# Nanobody replacements against a SnoaL-like domain protein

Target, a SnoaL-like domain-containing protein from Actinomycetes: MTTNETAVSTTSVTALYARQSHAIDNGDAAVWAGTFTPDGSFSSPTFGDPIVGTEALTRFAEGVYADLQAEGVRQRHWLNSVDVDTPASTARAYLMIVRVDAEGTPSLLRHVVITDDLAVTDTGELRVRARQVRRDP

Starting nanobody, numbered sequentially along the chain: QVQLQESGGGLVQPGGSLRLSCIASGRTRGIFVMGWFRQVPGKERTFVSGIYMKIDIAYYVNSVKGRFTISRDRAKNTVYLQMNSLKPEDTAVYYCAAQRSSEFEDYWGQGTQVTVSS

This is the structural model for those sequences.
Amino acid sequence: MTTNETAVSTTSVTALYARQSHAIDNGDAAVWAGTFTPDGSFSSPTFGDPIVGTEALTRFAEGVYADLQAEGVRQRHWLNSVDVDTPASTARAYLMIVRVDAEGTPSLLRHVVITDDLAVTDTGELRVRARQVRRDP
Amino acid sequence: QVQLQESGGGLVQPGGSLRLSCIASGRTRGIFVMGWFRQVPGKERTFVSGIYMKIDIAYYVNSVKGRFTISRDRAKNTVYLQMNSLKPEDTAVYYCAAQRSSEFEDYWGQGTQVTVSS
Repeated sequence: MTTNETAVSTTSVTALYARQSHAIDNGDAAVWAGTFTPDGSFSSPTFGDPIVGTEALTRFAEGVYADLQAEGVRQRHWLNSVDVDTPASTARAYLMIVRVDAEGTPSLLRHVVITDDLAVTDTGELRVRARQVRRDP
Repeated sequence: QVQLQESGGGLVQPGGSLRLSCIASGRTRGIFVMGWFRQVPGKERTFVSGIYMKIDIAYYVNSVKGRFTISRDRAKNTVYLQMNSLKPEDTAVYYCAAQRSSEFEDYWGQGTQVTVSS
């Protein structure tokens, strides 16, 4: 009955990241924001002061998808090389963003590194508490 | 492919005000955040204020809260920084910055000098 230790694992983090990627890529902004805690935060690589809370995160994800739709393009977020520190409740991952243009041609848009502080809800569900995104120099 | 142009810097006395402007051109549709950084010689560039262009959320470093206001012109790709109650420690080169949502690529202006001195 040790929900925190069981819930913070490579398997659970990988499943969380898959759910996140599908949500933001397909315009499910509320689902994406719901993969963060209610007070969760997301920090961009340059603008370090985070976007905080479910409403702000939802608006961010809505904006991302709306801009892609206006350009007639798609993105696919691929989180890989997931390195989980269970005692610290943290994870590191590589994020590769693939862009698919209007003709259906994929290209590698960008690679970034994600560092996440994680939390487990009272019902045992894994969430991101704070995400930092770092660009390779 | 995004170009940023600042204006509005200058010399003011402590307690004075300045309004900085930054106009974005080029491929501006995907810009999701614009803002201001400042740099004192010999130090790293530091964040001042930002605004999320699609969701109308502004944020500030603690030292300027209540004194600086970032805003945007929705009809143009322009952001403004209204700087009130200026202090000598606000003296710096101010840079406009922007980031596009799908690329996480940074775009920077050339900088505009703000000097607060009696």

Every structure and every effect on binding described here is a model's prediction, not a measurement.

## CDR3 and the target's strands and loops

The first candidate is F104→W, in the binder's CDR3. F104 rests against target F42, I97 and R110, and its backbone hydrogen-bonds to R135. The replacement is predicted to be neutral, so the starting design remains the current lead. Tryptophan keeps F42, R110 and the backbone bond, trading I97 for S44, P45 and V133. This largely nonpolar pocket seems to accept a larger ring without rewarding it.

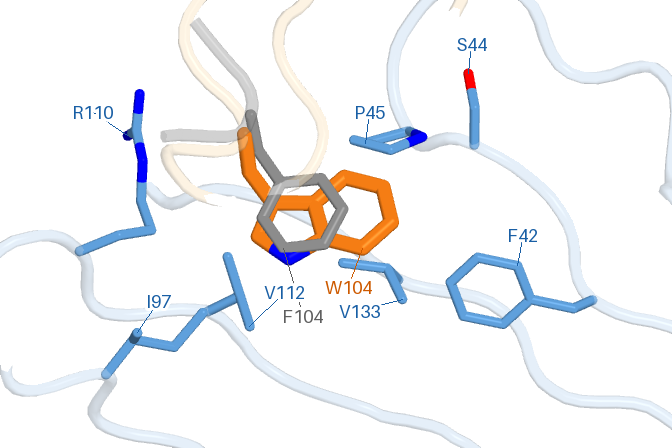
F104→W beside target F42, P45, I97 and V133, with the old side chain gray, the new one orange and the target's residues blue. The close-ups each come from a single predicted structure, whose polar contacts are dashed; some don't hold up in repeat predictions, and the text doesn't count them.

S102→K replaces a serine that only grazes target Q75, I97 and L109. It scores below the current lead. The model cannot place this binder with confidence, so there are no new contacts to interpret.

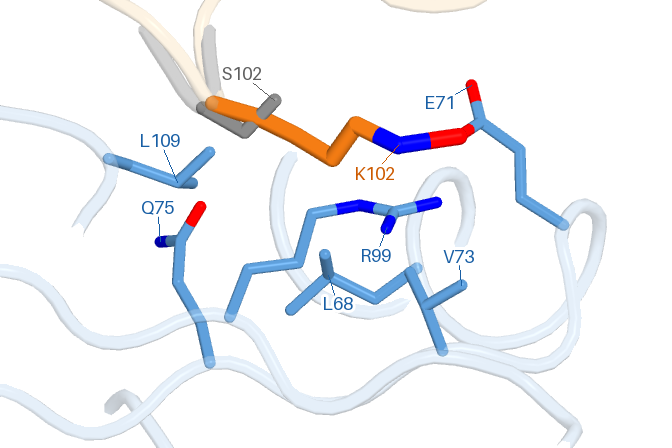
S102→K with target L68, E71, Q75 and L109.

Q99→T shortens a CDR3 side chain that lies against target F47. The predicted effect is negligible, and the glutamine stays. Threonine hardly reaches target T46 and F47, but new contacts from binder Y52 to target P50 and binder K54 to target G63 may compensate.

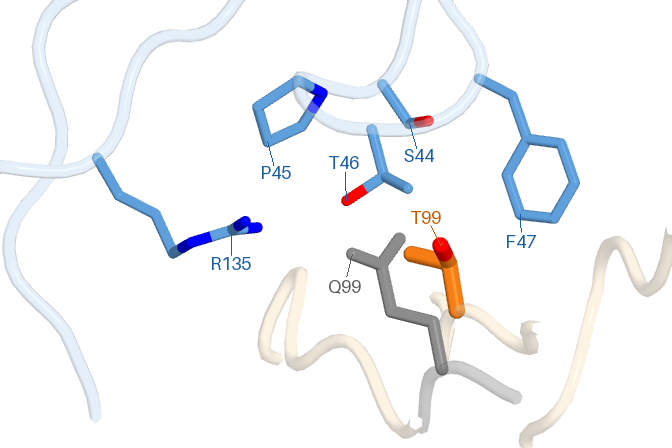
Q99→T near target S44, T46, F47 and R135.

Y59→R + F104→T changes a CDR2 tyrosine touching target D49 along with the phenylalanine in the pocket. The pair is a predicted loss. No reliable pose emerges. Removing the ring from the pocket is a plausible cause, but the two effects cannot be separated.

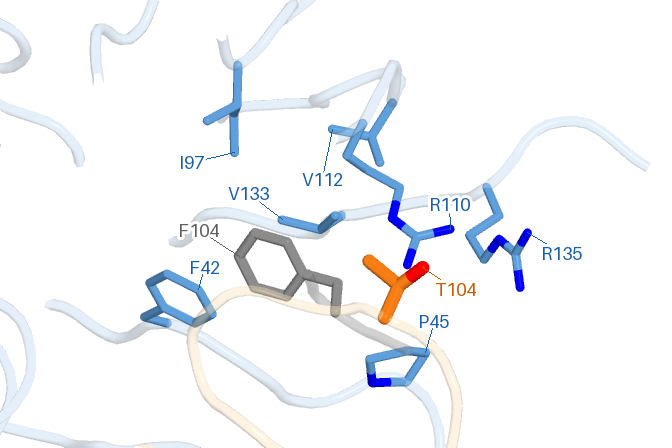
F104→T, one of the two replacements, with target F42, I97, R110 and V133.

A97→G removes a binder methyl group that meets target F47. Binding is predicted to be about the same, and the alanine is retained. Glycine makes little contact, while binder Y59 gains a hydrogen bond to the backbone of target F47. The methyl appears to contribute little.

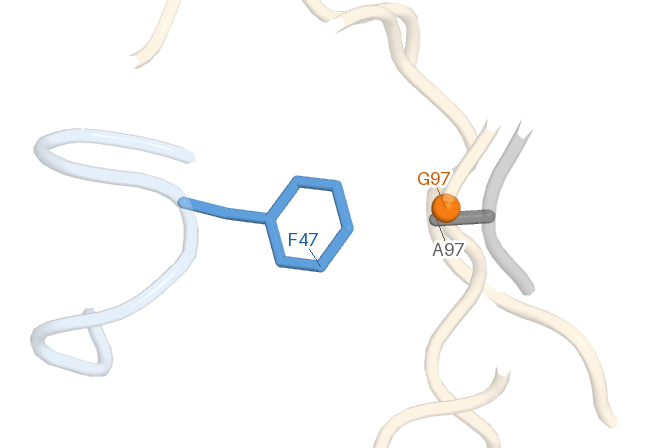
A97→G next to target F47.

## The target helix and the loop around T46

In CDR2, K54→Y replaces a lysine that forms a salt bridge with target D67. This is predicted to boost binding, and the candidate becomes the current lead. Tyrosine lies along helix residues R59, F60 and G63 and hydrogen-bonds to D67. The ring probably gains by covering more of the helix, which may be worth more than an exposed charge pair.

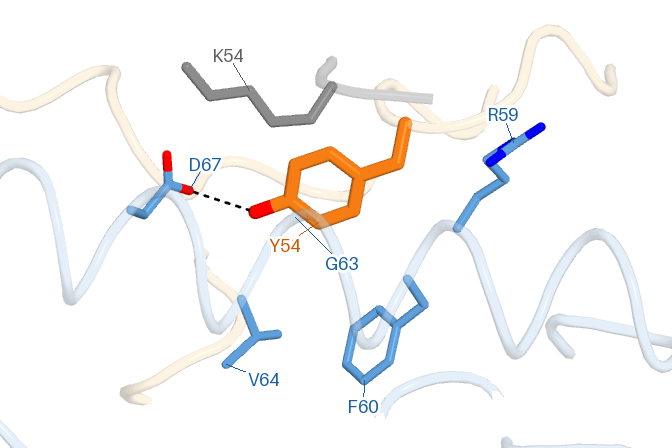
K54→Y along target R59, F60, G63 and D67.

Q99→E + E103→N alters two CDR3 positions. In the current lead, Q99 hydrogen-bonds to target S44 and T46 and touches F47, while E103 contacts L109 and makes a backbone hydrogen bond to R110. Together they give a predicted gain, and both are carried forward. E99 stays engaged with the same loop and adds a salt bridge to target R135, N103 preserves the earlier contacts, and binder R27 now pairs with target D67. The bridge to R135 is a chemically attractive explanation, though neither replacement is tested alone here.

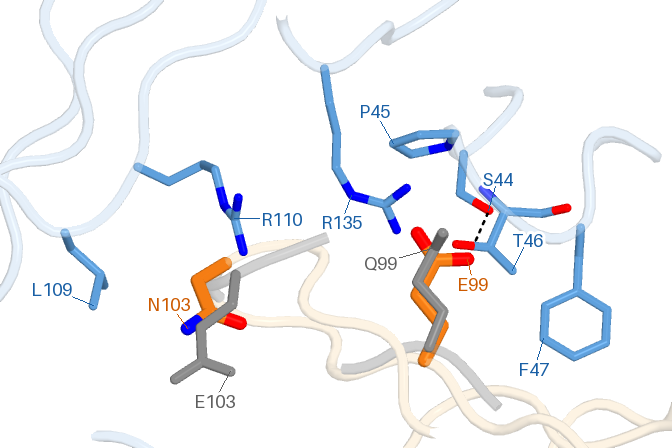
Q99→E + E103→N with target S44, T46, F47, L109, R110 and R135.

## The F42 pocket and target R135

F104→E puts an acid in place of the ring, which now sits among target F42, P45, V112 and V133. The result is a large predicted loss. Glutamate keeps the backbone bond to R135 but otherwise touches only R110. Binder R27 and S102 also lose target D67, and N103 loses L109. A charged group likely cannot substitute for aromatic surface in this pocket.

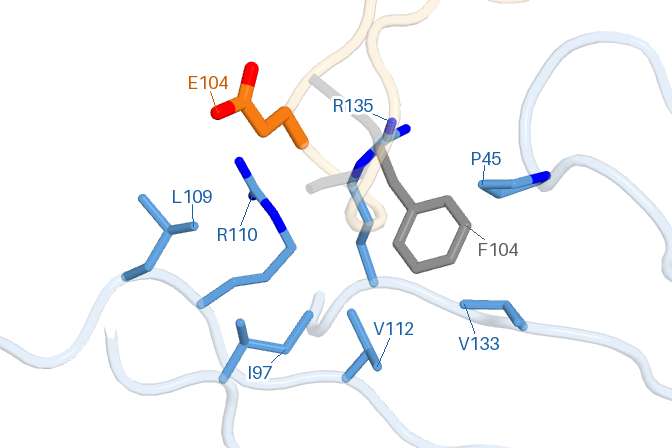
F104→E with target P45, R110, V112 and V133.

Y54→I + D106→E involves the tyrosine on target R59, F60 and G63, and a CDR3 aspartate that hydrogen-bonds to T46, forms a salt bridge with R135 and nestles against both. The candidate scores below the current lead. Isoleucine reaches only R59. Glutamate keeps both polar interactions, but it and binder W108 lose their close fit against T46. Either reduced helix coverage or the longer acid could be responsible.

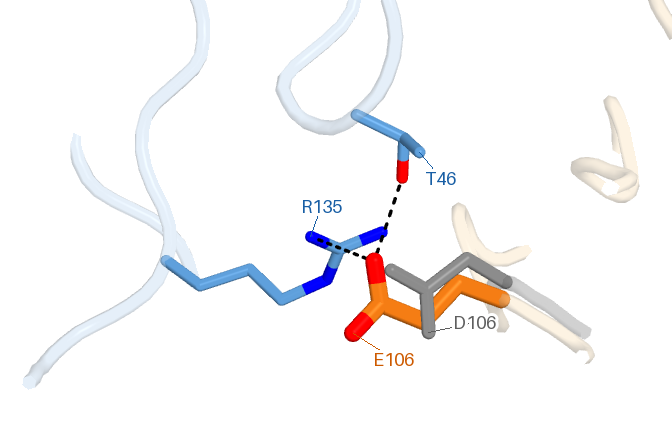
D106→E, one of the two replacements, beside target T46 and R135.

D106→Y changes that same aspartate, with its links to target T46 and R135, on its own. It is predicted to be deleterious. Tyrosine leans on R135 with neither the salt bridge nor the hydrogen bond, and framework residues F37 and W108 of the binder lose T46. The site seems to prefer a compact acid to a bulky, uncharged ring.

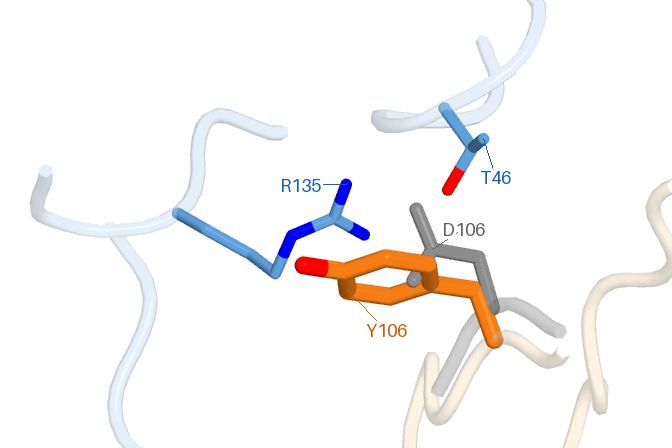
D106→Y beside target T46 and R135.

## Around target F60 and F47

In CDR1, F32→M replaces a ring touching target S44, I51 and F60. The candidate scores level with the current lead and is not adopted. Methionine retains only F60, while binder I55 gains target E55 and binder E99 adds a hydrogen bond to T46. A flexible hydrophobic side chain may be enough here.

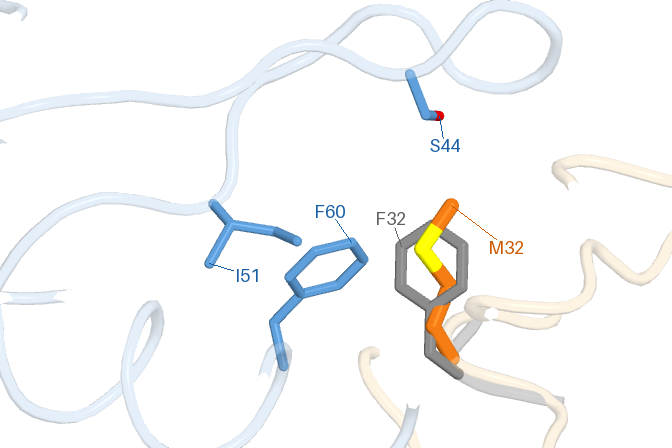
F32→M with target S44, I51 and F60.

S101→E lengthens and charges a CDR3 residue that sits against target F60 and V64. The model predicts diminished binding. Glutamate keeps both contacts and adds G63, but binder R27 loses its bridge to target D67, and binder Y52 its bond to the backbone of P50. An acid is probably ill suited to a nonpolar patch so near the target's own D67.

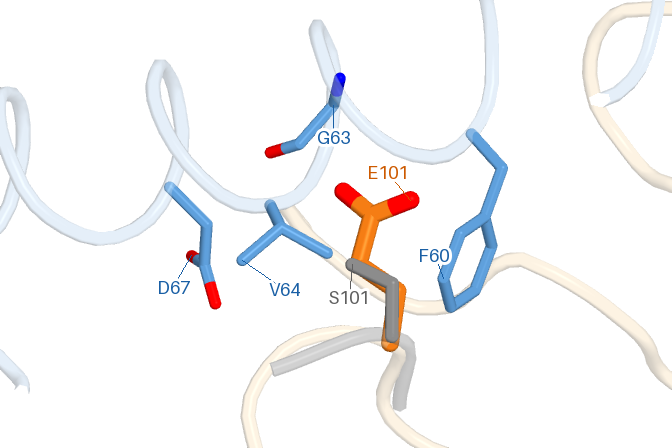
S101→E with target F60, G63, V64 and D67.

A98→F enlarges a binder residue that only brushes target F47. It scores below the current lead. The ring gets no more purchase on F47, binder A97 loses its contact there, and the salt bridge from binder E99 to target R135 disappears. Despite a few new contacts elsewhere, the bulk may unsettle the base of CDR3.

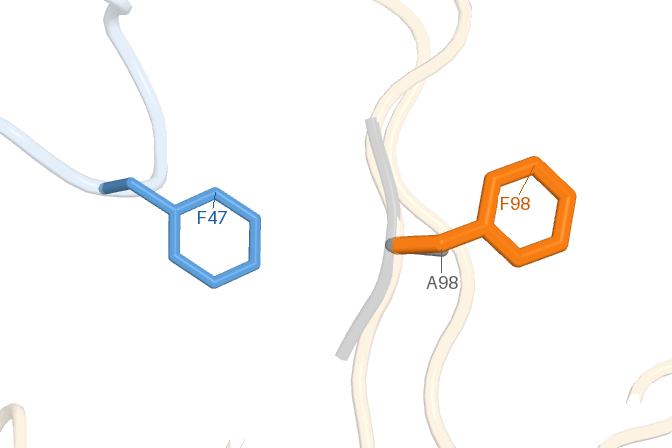
A98→F near target F47.

A98→N + E99→Q changes that marginal alanine together with the glutamate that grips target S44, T46 and F47 and pairs with R135. The combination is predicted to diminish binding sharply. N98 remains peripheral, and Q99 hydrogen-bonds to S44 and T46 but has no salt bridge. Binder A97 and W108 also lose their target contacts. This fits a role for the charge at 99, although the asparagine may share the blame.

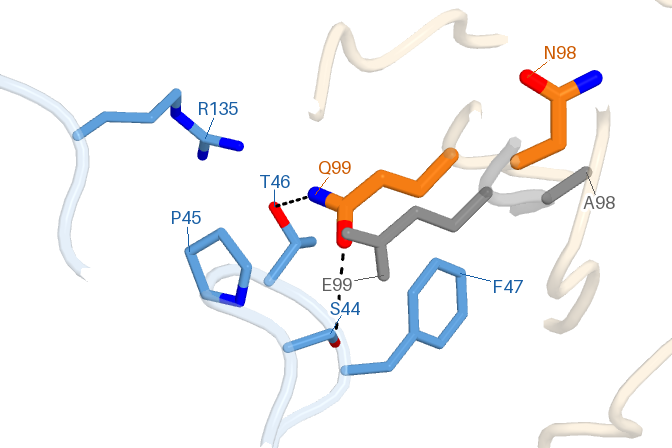
A98→N + E99→Q with target S44, P45, T46, F47 and R135.

## The pocket and the adjoining loops

F104→Y adds a hydroxyl to the ring held by target F42, P45, V112 and V133. The replacement is predicted to be beneficial and gives a new current lead. Tyrosine keeps all those contacts and the backbone bond to R135, and it also reaches I97. Elsewhere, binder I55 shifts from target R59 to E55. No hydrogen bond to the hydroxyl is evident, so the gain may reflect a better fit in the pocket, with a shape that tryptophan does not offer.

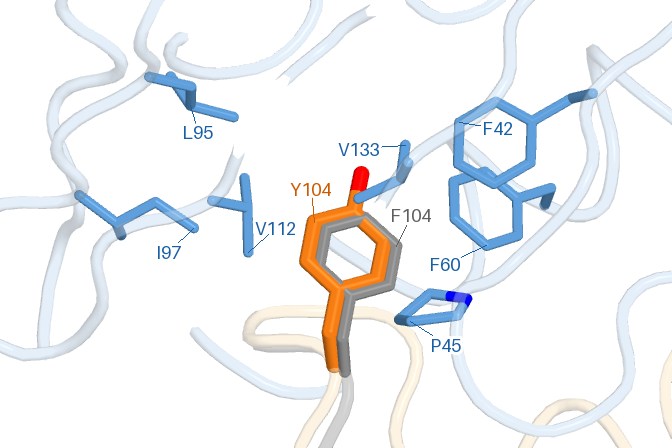
F104→Y among target F42, P45, I97, V112 and V133.

D106→A trims away the binder carboxylate that engages target T46 and R135. A predicted loss follows. Alanine still touches T46 but makes neither polar interaction. Farther off, binder R27 leaves target D67 and E71 and comes near the like-charged target R99. Since a small neutral residue and a large one both score below aspartate, the acid itself likely matters.

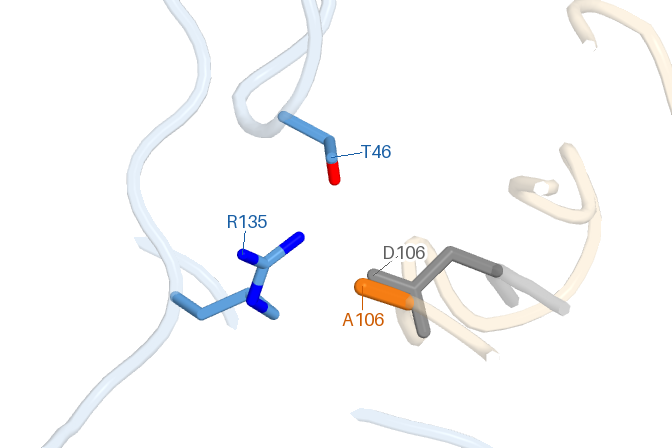
D106→A beside target T46 and R135.

V33→A shrinks a CDR1 side chain in contact with target F47. It is predicted to make no appreciable difference, and valine is kept. Alanine still meets F47, and binder Y59 takes over from Y52 in hydrogen-bonding to the backbone of target P50. The extra bulk of valine seems dispensable.

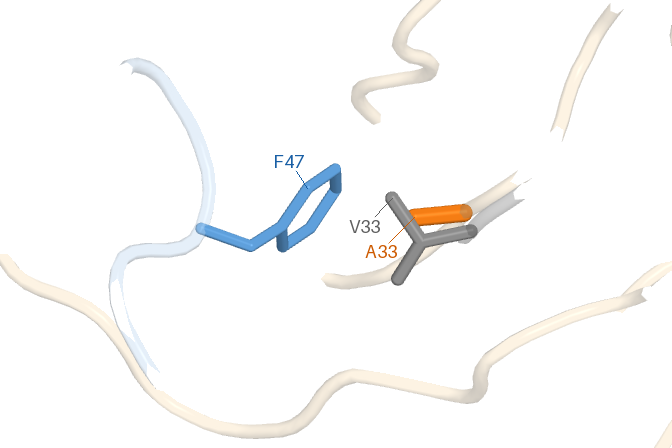
V33→A next to target F47.

## The whole interface

The best design carries K54→Y + Q99→E + E103→N + F104→Y. It scores far above the starting nanobody, and its interface is predicted with confidence.

Final sequence: QVQLQESGGGLVQPGGSLRLSCIASGRTRGIFVMGWFRQVPGKERTFVSGIYMYIDIAYYVNSVKGRFTISRDRAKNTVYLQMNSLKPEDTAVYYCAAERSSNYEDYWGQGTQVTVSS

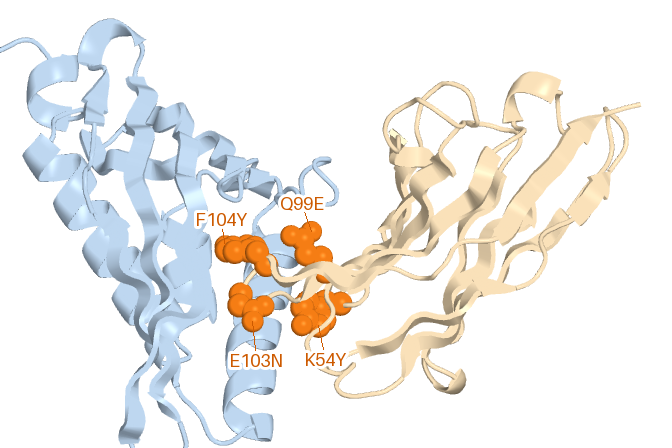
The whole final complex, with the target pale blue, the binder pale orange and the side chains that differ from the start as orange spheres.

The predictions favor an aromatic residue at binder position 104, filling the pocket of target F42, P45, I97, V112 and V133. Tyrosine does best, phenylalanine and tryptophan are comparable, and glutamate is heavily penalized. They also favor tyrosine at binder position 54, spread over the target helix at R59, F60 and G63.

Around target T46 and R135, the preferred arrangement is two binder acids, D106 and E99, each combining hydrogen bonding with a salt bridge. Support for D106 is direct, whereas E99 and N103 are supported only through paired replacements. Binder V33, F37, F47 and A97 surround target F47, and positions 33 and 97 each tolerate a smaller residue, just as position 32 tolerates methionine.

On the binder, the predictions argue against bulk at 98, glutamate at 101 or 104, lysine at 102, and an uncharged residue at 106.